The starting design is an 87-residue minibinder with three helices, set against a DUF718 domain-containing protein from Pseudomonadota.

Target: MSKYISTVRFLVKDGAGDEFVARHEANFHVAEVAQSFIVKTGERTFAFVAIFDSEQRLIDARPKMIASLDSVRDLLEEISPELGVTDPASGPIVFER

Starting binder: SWESLSLTEKLMILAERAYQKLARQVSAAIANPKTTSGQLKGLLEQINEEIYGQAAEMQAKLRALRRVLFKEIRKREAQEAAARGER

This is the structural model for those sequences.
């Protein structure tokens, strides 16, 4: 069983970056996650990255992952008409050094 | 029965049901020539939300559904622009 990664990109409302990070820290409680990161990719662009030891851990964690995302939704903007508010991507880790 | 399933199995079944509901909604929306590109974009957002944190097989199905929907959105946008006399 390979390790699994879940990512999601966000556009945060102007001036809300510090609150976005603080609220995520306060509300993210997902024991199944092996390691996680908030990544700042630009002035208002962020990504959340979560690493799981297996796909089953992600499946079991998903309801709590959604609850954590819900806690910051009011700080988010539409990324683009094509993407909407969130841009999720996940998959098995196929290379790790 | 439901009561004998593990948590993982239950969550996989619920994800499949959500996918089937979205697939039916997309099919119905595309079949209706009066559906606007804006209404289709609402379904696109629901699909993107369902992709979040998904297992590989279900994510692939949702992404395939999203590709179909996105193609139709582009088609309807072009039809709507043509109806307004835009080029």
């Amino acid at each position: 069983m390979s390790k699994y990664i879940s990512t999601v990109r966000f556009l945060v409302k102007d001036g809300a970056g510090d609150e976005f990070v603080a609220r995520h820290e306060a509300n993210f409680h997902v024991a199944e996650v092996a390691q996680s990161f908030i990544v700042k990719t630009g002035e208002r662009t962020f990504a959340f990255v979560a690493i799981f030891d297996s796909e089953q851990r992600l499946i079991d964690a998903r309801p709590k992952m959604i609850a954590s995302l819900d806690s910051v939704r009011d700080l988010l903007e539409e990324i683009s008409p094509e993407l909407g508010v969130t841009d999720p991507a996940s998959g098995p880790i196929v290379f790790e050094r | 029965s439901w009561e004998s399933l593990s948590l993982t199995e239950k969550l996989m079944i619920l994800a499949e049901r959500a996918y089937q509901k979205l697939a039916r909604q997309v099919s119905a929306a595309i079949a209706n020539p009066k559906t606007t590109s804006g209404q289709l974009k609402g379904l696109l957002e629901q699909i993107n939300e369902e992709i979040y944190g998904q297992a590989a097989e279900m994510q692939a199905k949702l992404r395939a559904l999203r590709r179909v929907l996105f193609k139709e959105i582009r088609k309807r946008e072009a039809q709507e622009a043509a109806a307004r006399g835009e080029r």

The binder's first helix rests on the target helix carrying Q56, I59 and D60. From the loop between its second and third helices, binder Y52 reaches a hydrophobic patch, while nearby residues hydrogen-bond to the target strand at P88 and S90.

All structures here are predictions, and every outcome comes from evaluating those models, with nothing measured. Each candidate mutates the parent, the best binder so far.

## Candidate 1

Problem: Binder N48 hydrogen-bonds to the target's L83 backbone, and binder A56 to target Y4 and E55. What follows from N to E at position 48 and A to I at position 56?

Solution: A large predicted loss, with no reliable placement of the binder. Branched isoleucine may crowd a close backbone approach, though either mutation could be responsible.

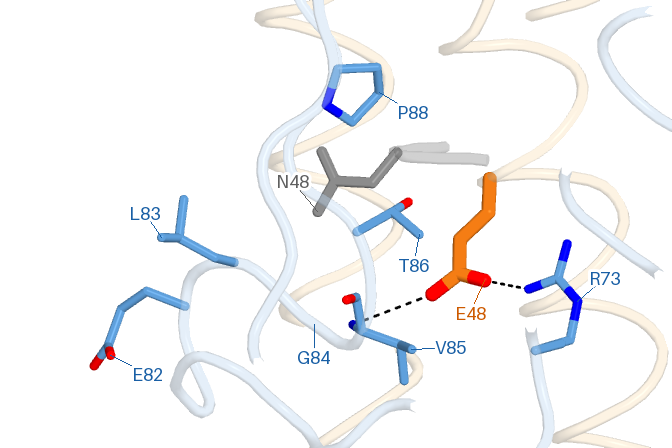
N to E at position 48 near target L83, with the old side chain gray, the new orange and target residues blue. Throughout, dashed lines are the polar contacts of just the one model drawn; only those that persist from model to model count as bonds in the text.

## Candidate 2

Problem: Binder L11 touches target I59, D60 and P63, and binder F70 touches target E82. How do L to W at position 11 and F to K at position 70 fare?

Solution: They are expected to hurt badly. W11 still meets target I59 and P63, but binder T8 loses contacts, suggesting that the bulky ring displaces the first helix.

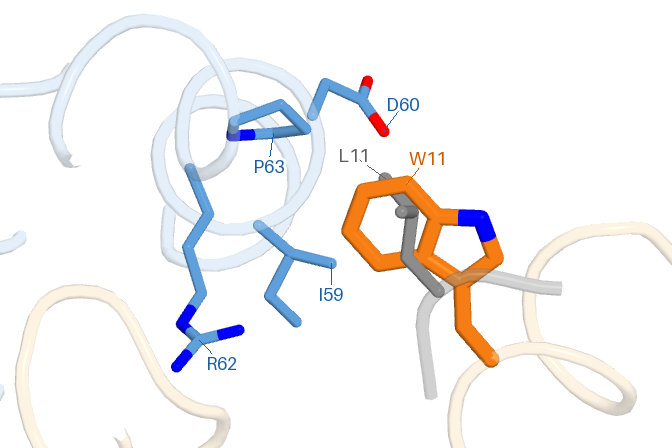
L to W at position 11, with target I59, D60 and P63.

## Candidate 3

Problem: Binder T8 hydrogen-bonds to target Q56 and D60, while binder Q54 leans on target R62. What about T to S at position 8 and Q to S at position 54?

Solution: The candidate underperforms in silico. S8 makes no lasting contact, and S54 keeps only its backbone bond to target S90. Serine probably offers too little packing surface.

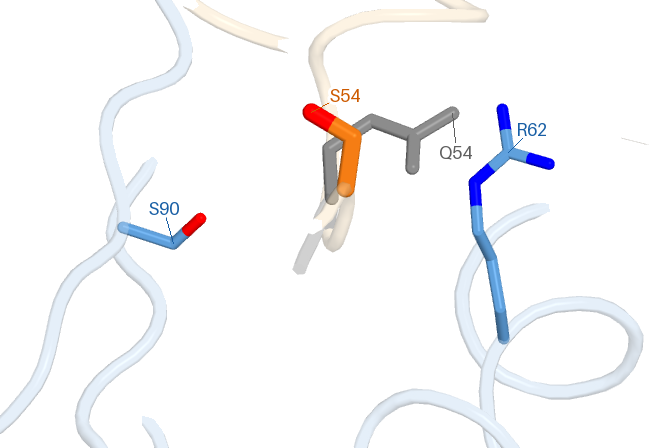
Q to S at position 54, with target R62 and S90.

## Candidate 4

Problem: Binder E50 makes a salt bridge and a backbone bond to target R62, and binder Q59 hydrogen-bonds to target S90. What do E to D at position 50 and Q to T at position 59 do?

Solution: They are predicted to destabilize the complex greatly. D50 retains only the salt bridge and T59 disengages, plausibly for lack of reach.

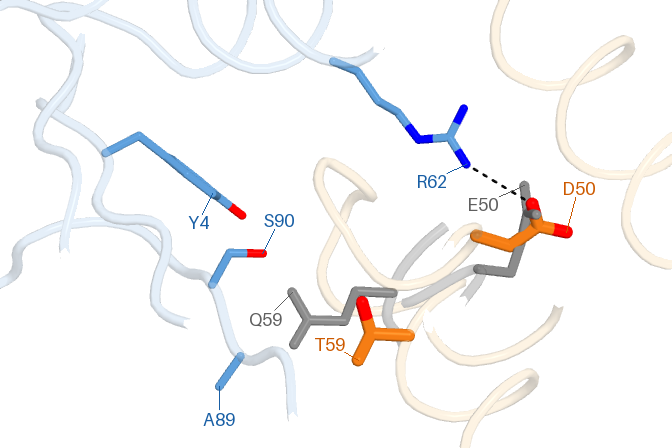
E to D at position 50 and Q to T at position 59, with target R62 and S90.

## Candidate 5

Problem: Binder G53 grazes target S6, L58, R62 and S90, the last also bonded by binder Q59. What comes of G to E at position 53 and Q to H at position 59?

Solution: Predicted binding is far worse, and no convincing arrangement emerges. Glycine may occupy a spot too tight for a side chain.

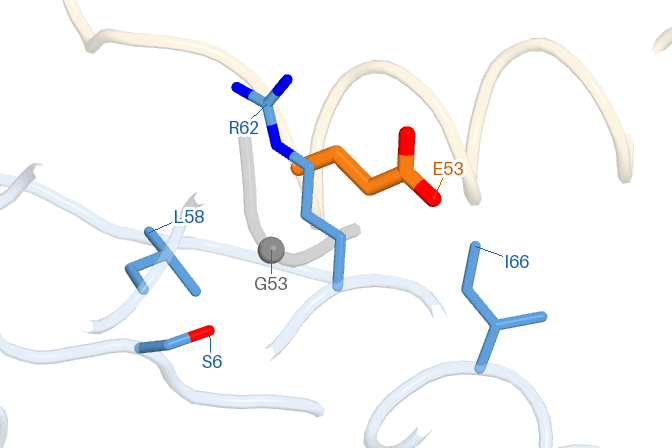
G to E at position 53, among target S6, L58 and R62.

## Candidate 6

Problem: Binder S37 has no steady partner, while binder A55 rests against target E55 and I59. How about S to A at position 37 and A to P at position 55?

Solution: A predicted loss. P55 only brushes target Y4, and binder T8 loses contacts, although binder R66 gains a salt bridge to target D87. In this sequence, the stiffer loop may seat differently.

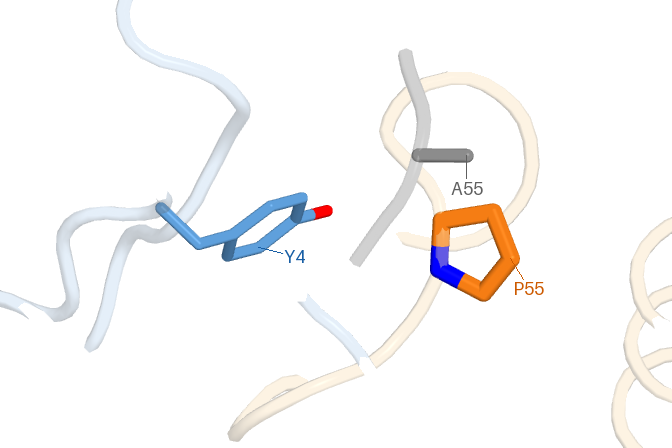
A to P at position 55 near target Y4, with the old binder overlaid on the new pose.

## Candidate 7

Problem: Binder E50 and Q54 both engage target R62. What happens with E to Q at position 50 and Q to L at position 54?

Solution: The pair is expected to hurt. Q50 scarcely reaches target R62, and L54 keeps just the backbone bond to target S90. A looser hold on the arginine is a likely cause.

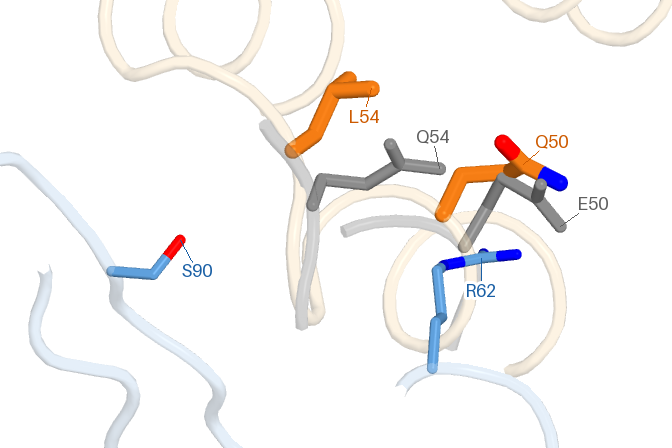
Q to L at position 54 and E to Q at position 50, beside target R62 and S90.

## Candidate 8

Problem: Binder Y52 nestles among target V8, M65, I66, L69 and P88, and binder A55 meets target E55 and I59. How do Y to Q at position 52 and A to K at position 55 compare?

Solution: This candidate is predicted to bind worse. Q52 keeps a backbone bond to target R62 but packs against P88 alone, and K55 hardly engages. Glutamine probably cannot fill the patch as an aromatic ring does.

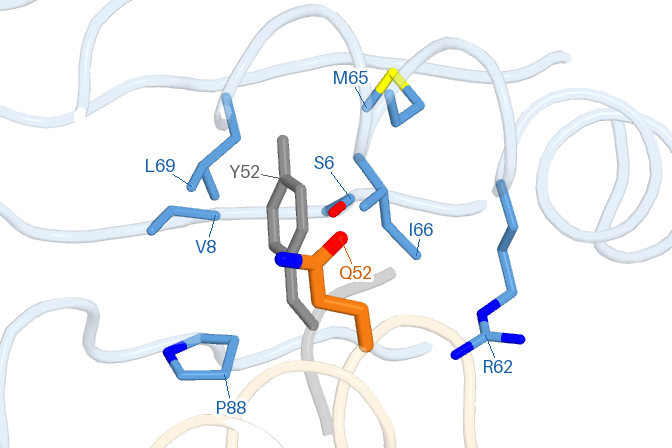
Y to Q at position 52, with target V8, M65, I66, L69 and P88.

## Candidate 9

Problem: Binder T8 contacts target Q56, I59 and D60, and binder Q54 contacts target R62 and S90. What follows from T to R at position 8 and Q to A at position 54?

Solution: The design underperforms in silico. R8 forms a salt bridge with target E55, while A54 only skims target S90. The new charge pair apparently cannot replace the lost packing and hydrogen bonds.

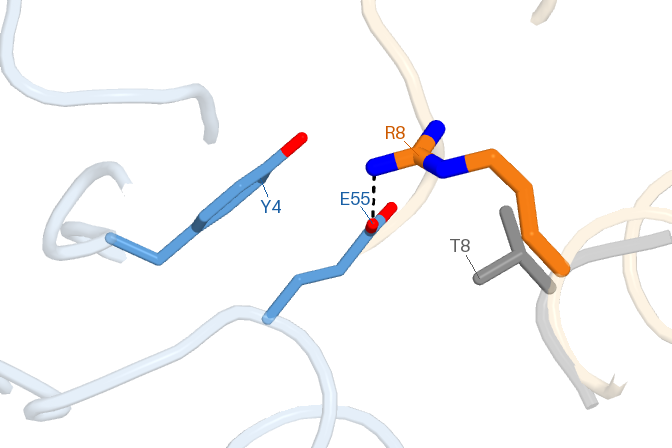
T to R at position 8 near target Y4 and E55, with the old binder overlaid on the new pose.

## Candidate 10

Problem: Binder L44 lightly touches target P81 and E82, and binder Q54 lies against target R62. What about L to G at position 44 and Q to Y at position 54?

Solution: The predicted loss is large, and the binder's placement is uncertain. Glycine may weaken the second helix, but there are no dependable contacts to check.

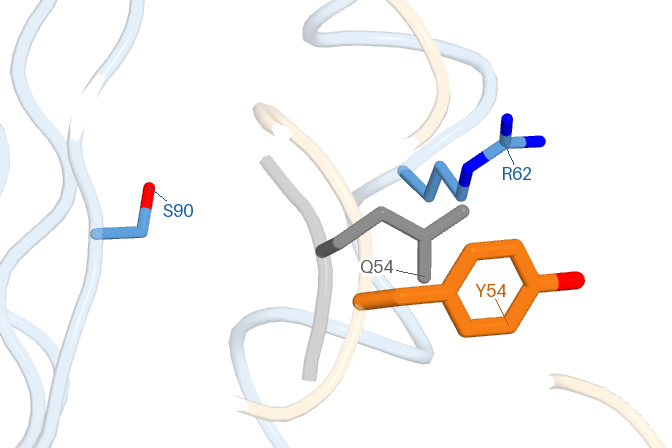
Q to Y at position 54, with target R62 and S90.

## Candidate 11

Problem: Binder G53 sits near target L58 and R62, and binder A56 against target Y4. What do G to Q at position 53 and A to H at position 56 do?

Solution: They are expected to hurt severely, leaving no trustworthy model of the complex. Larger side chains may not fit at one or both sites.

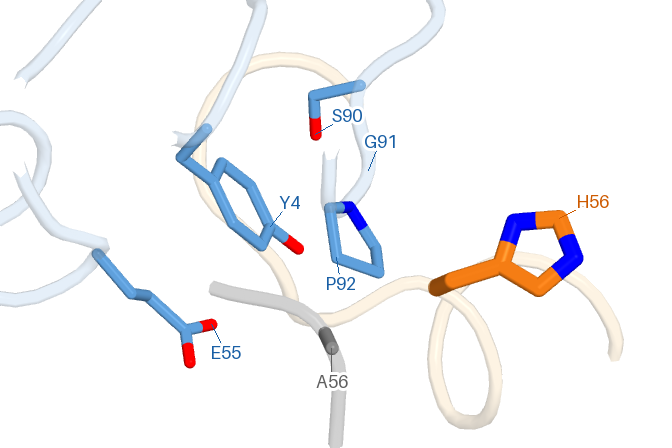
A to H at position 56, near target Y4, E55 and P92.

## Candidate 12

Problem: Binder L11 covers target I59, D60 and P63, and binder F70 meets target E82. How do L to Y at position 11 and F to K at position 70 fare?

Solution: They are predicted to destabilize the complex. K70 adds a bond to the target's E82 backbone, but Y11 touches only target I59 and binder T8 loses contacts. As with tryptophan, the ring may be too bulky.

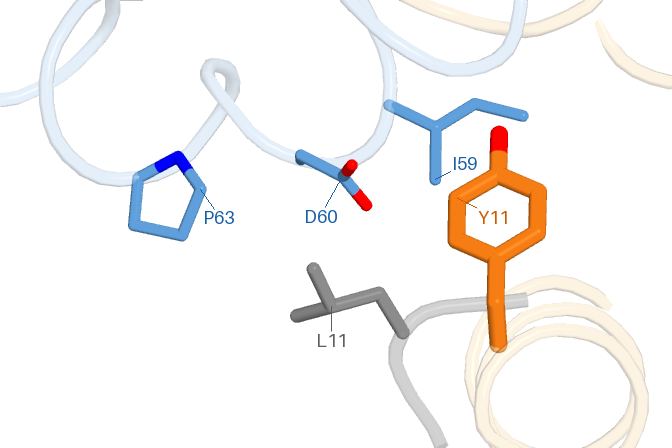
L to Y at position 11, with target I59, D60 and P63.

## Candidate 13

Problem: Binder A56 bonds through its backbone to target Y4 and E55, and binder F70 rests on target E82. What comes of A to W at position 56 and F to Y at position 70?

Solution: The candidate greatly underperforms in silico. W56 reaches target P92 and Y70 adds target P81, but the bond to target E55 disappears, along with contacts from binder T8. Tryptophan may wedge the surfaces apart.

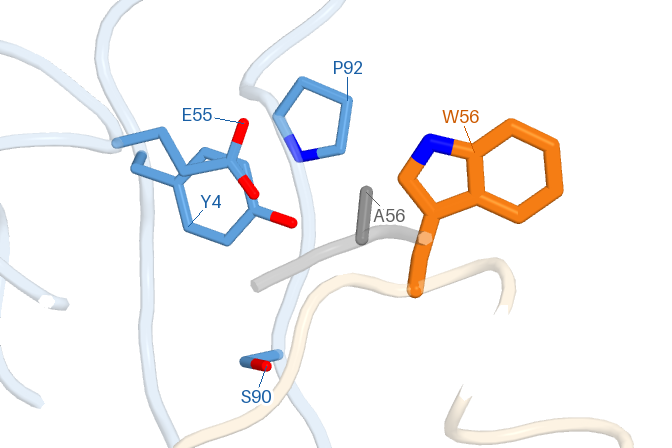
A to W at position 56, with target Y4, E55 and P92.

## Candidate 14

Problem: Binder I51 touches target P88, and binder Q54 touches target R62 and S90. What happens with I to F at position 51 and Q to Y at position 54?

Solution: Modelled binding is worse. F51 keeps target P88 and takes over the S90 bond, while Y54 bonds to target Y4. This rearrangement may come at the expense of binder T8, which loses contacts.

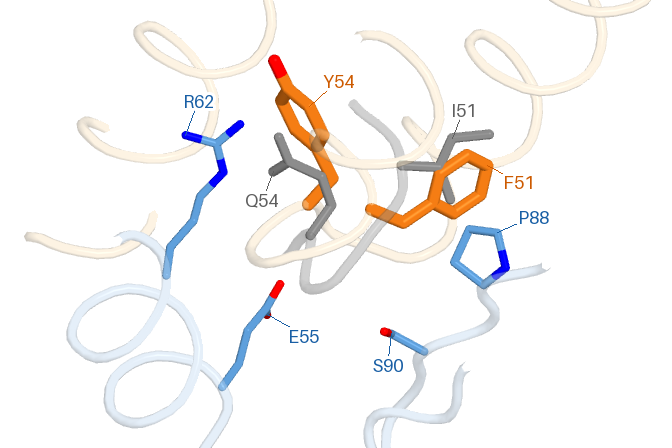
Q to Y at position 54 and I to F at position 51, with target R62, P88 and S90.

## Candidate 15

Problem: Binder L11 lies on target I59, D60 and P63, and binder N48 bonds to target L83. What about L to Y at position 11 and N to F at position 48?

Solution: A large predicted loss, without a credible docking arrangement. Phenylalanine's side chain cannot make asparagine's hydrogen bond, which may compound crowding at position 11.

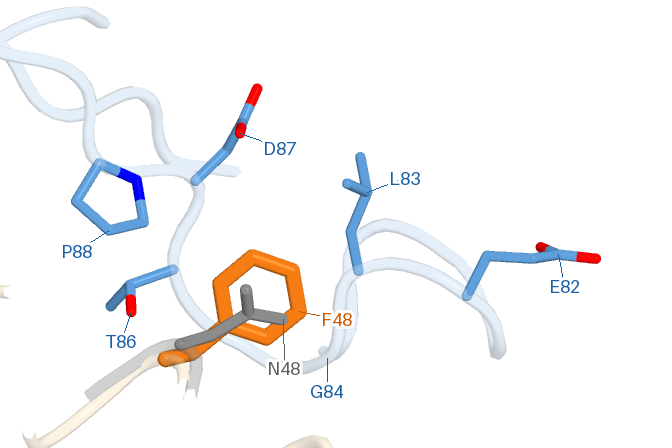
N to F at position 48 near target E82, L83 and T86, with the variant overlaid on the parent's pose.

## Candidate 16

Problem: Binder L7 just grazes target D60, while binder L11 contacts target I59, D60 and P63. What follows from L to F at position 7 and L to Q at position 11?

Solution: A large predicted gain makes this the new parent. F7 packs against target D60 and Q11 against target I59. Binder N48 and Y52 gain contacts along the target loop from E82 to T86, although binder E49 and E50 lose their salt bridges. Flexible, polar glutamine may let the interface settle differently, but neither mutation is tested alone.

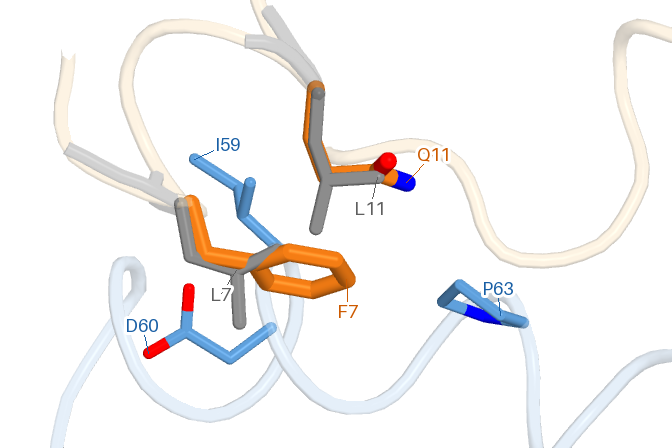
L to Q at position 11 and L to F at position 7, with target I59, D60 and P63.

## Candidate 17

Problem: Binder A55 now touches target Y4 and E55, and binder R63 bonds to the target's P88 backbone. How do A to P at position 55 and R to K at position 63 fare?

Solution: The candidate outperforms the parent in silico and replaces it. K63 keeps the bond, and P55 adds packing against target L58 and I59. Proline's ring seems to fit here, though candidate 6 suggests that its value depends on the surrounding sequence.

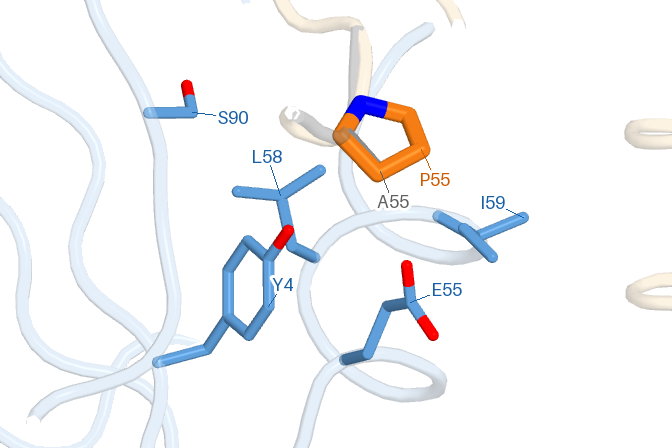
A to P at position 55, among target Y4, E55, L58 and I59.

## Candidate 18

Problem: Binder E49 makes a backbone bond to target R62, and binder P55 contacts target Y4, E55, L58 and I59. What do E to D at position 49 and P to M at position 55 do?

Solution: They are predicted to destabilize the complex sharply. D49 gains a salt bridge to target R73, but M55 retains only target E55 and the binder shifts. Losing proline's compact fit is a plausible cause.

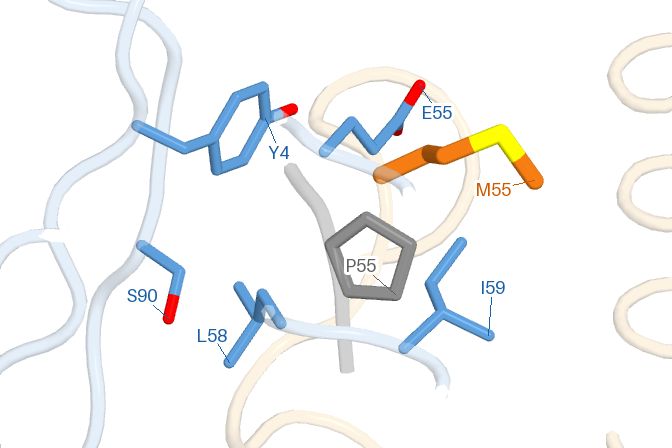
P to M at position 55, among target Y4, E55, L58 and I59.

## Candidate 19

Problem: Binder F7 rests on target D60, and binder R74 has no consistent partner. What comes of F to L at position 7 and R to K at position 74?

Solution: Predicted binding is essentially unchanged, so the parent stays. L7 only brushes target D60, while binder Q11 gains a bond to target I59's backbone and contact with target P63. F7 looks dispensable, hinting that Q11 matters more in candidate 16.

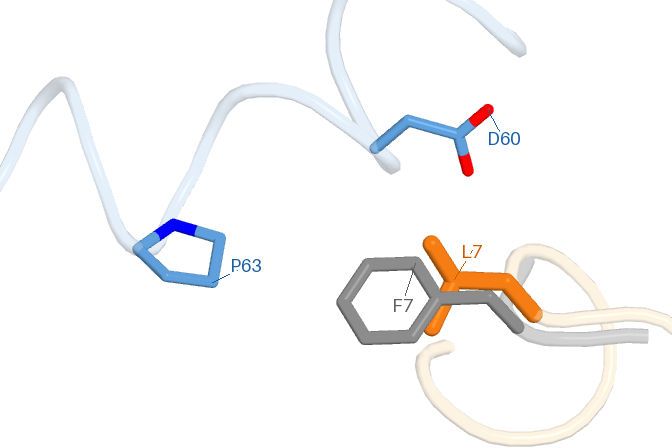
F to L at position 7, with target D60 and P63.

## What this target wants

Candidate 17 is the best design, predicted to bind far better than the start, with a confidently modelled interface. It carries forward F7, Q11, P55 and K63.

Final binder: SWESLSFTEKQMILAERAYQKLARQVSAAIANPKTTSGQLKGLLEQINEEIYGQPAEMQAKLKALRRVLFKEIRKREAQEAAARGER

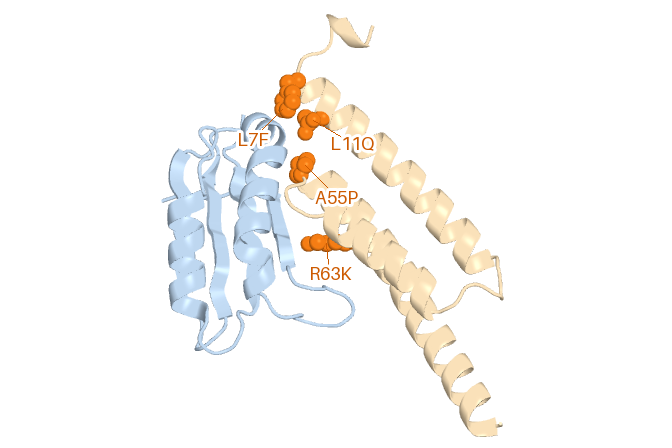
The final complex, with the target pale blue, the binder pale orange and side chains that differ from the start as orange spheres.

The predictions favor an aromatic anchor, binder Y52, in the hydrophobic patch around target V8, M65, I66 and L69. Nearby they favor small residues at binder positions 53 and 56, glutamine at 54 against target R62 and, in this background, proline at 55. Hydrogen-bonding side chains at binder positions 48, 59 and 63 hold the target backbone at E82, L83, P88 and S90. On the first helix, binder T8 pairs with target Q56 and D60, while binder Q11 and M12 cover target I59.

Because the mutations come in pairs, these preferences are inferences. The models argue against aromatic rings at position 11, bulk at 53 or 56, and shorter side chains at 50 or 59. They also warn against trading close fit for a salt bridge: several losing candidates gain one, while the largest predicted gain comes despite losing salt bridges.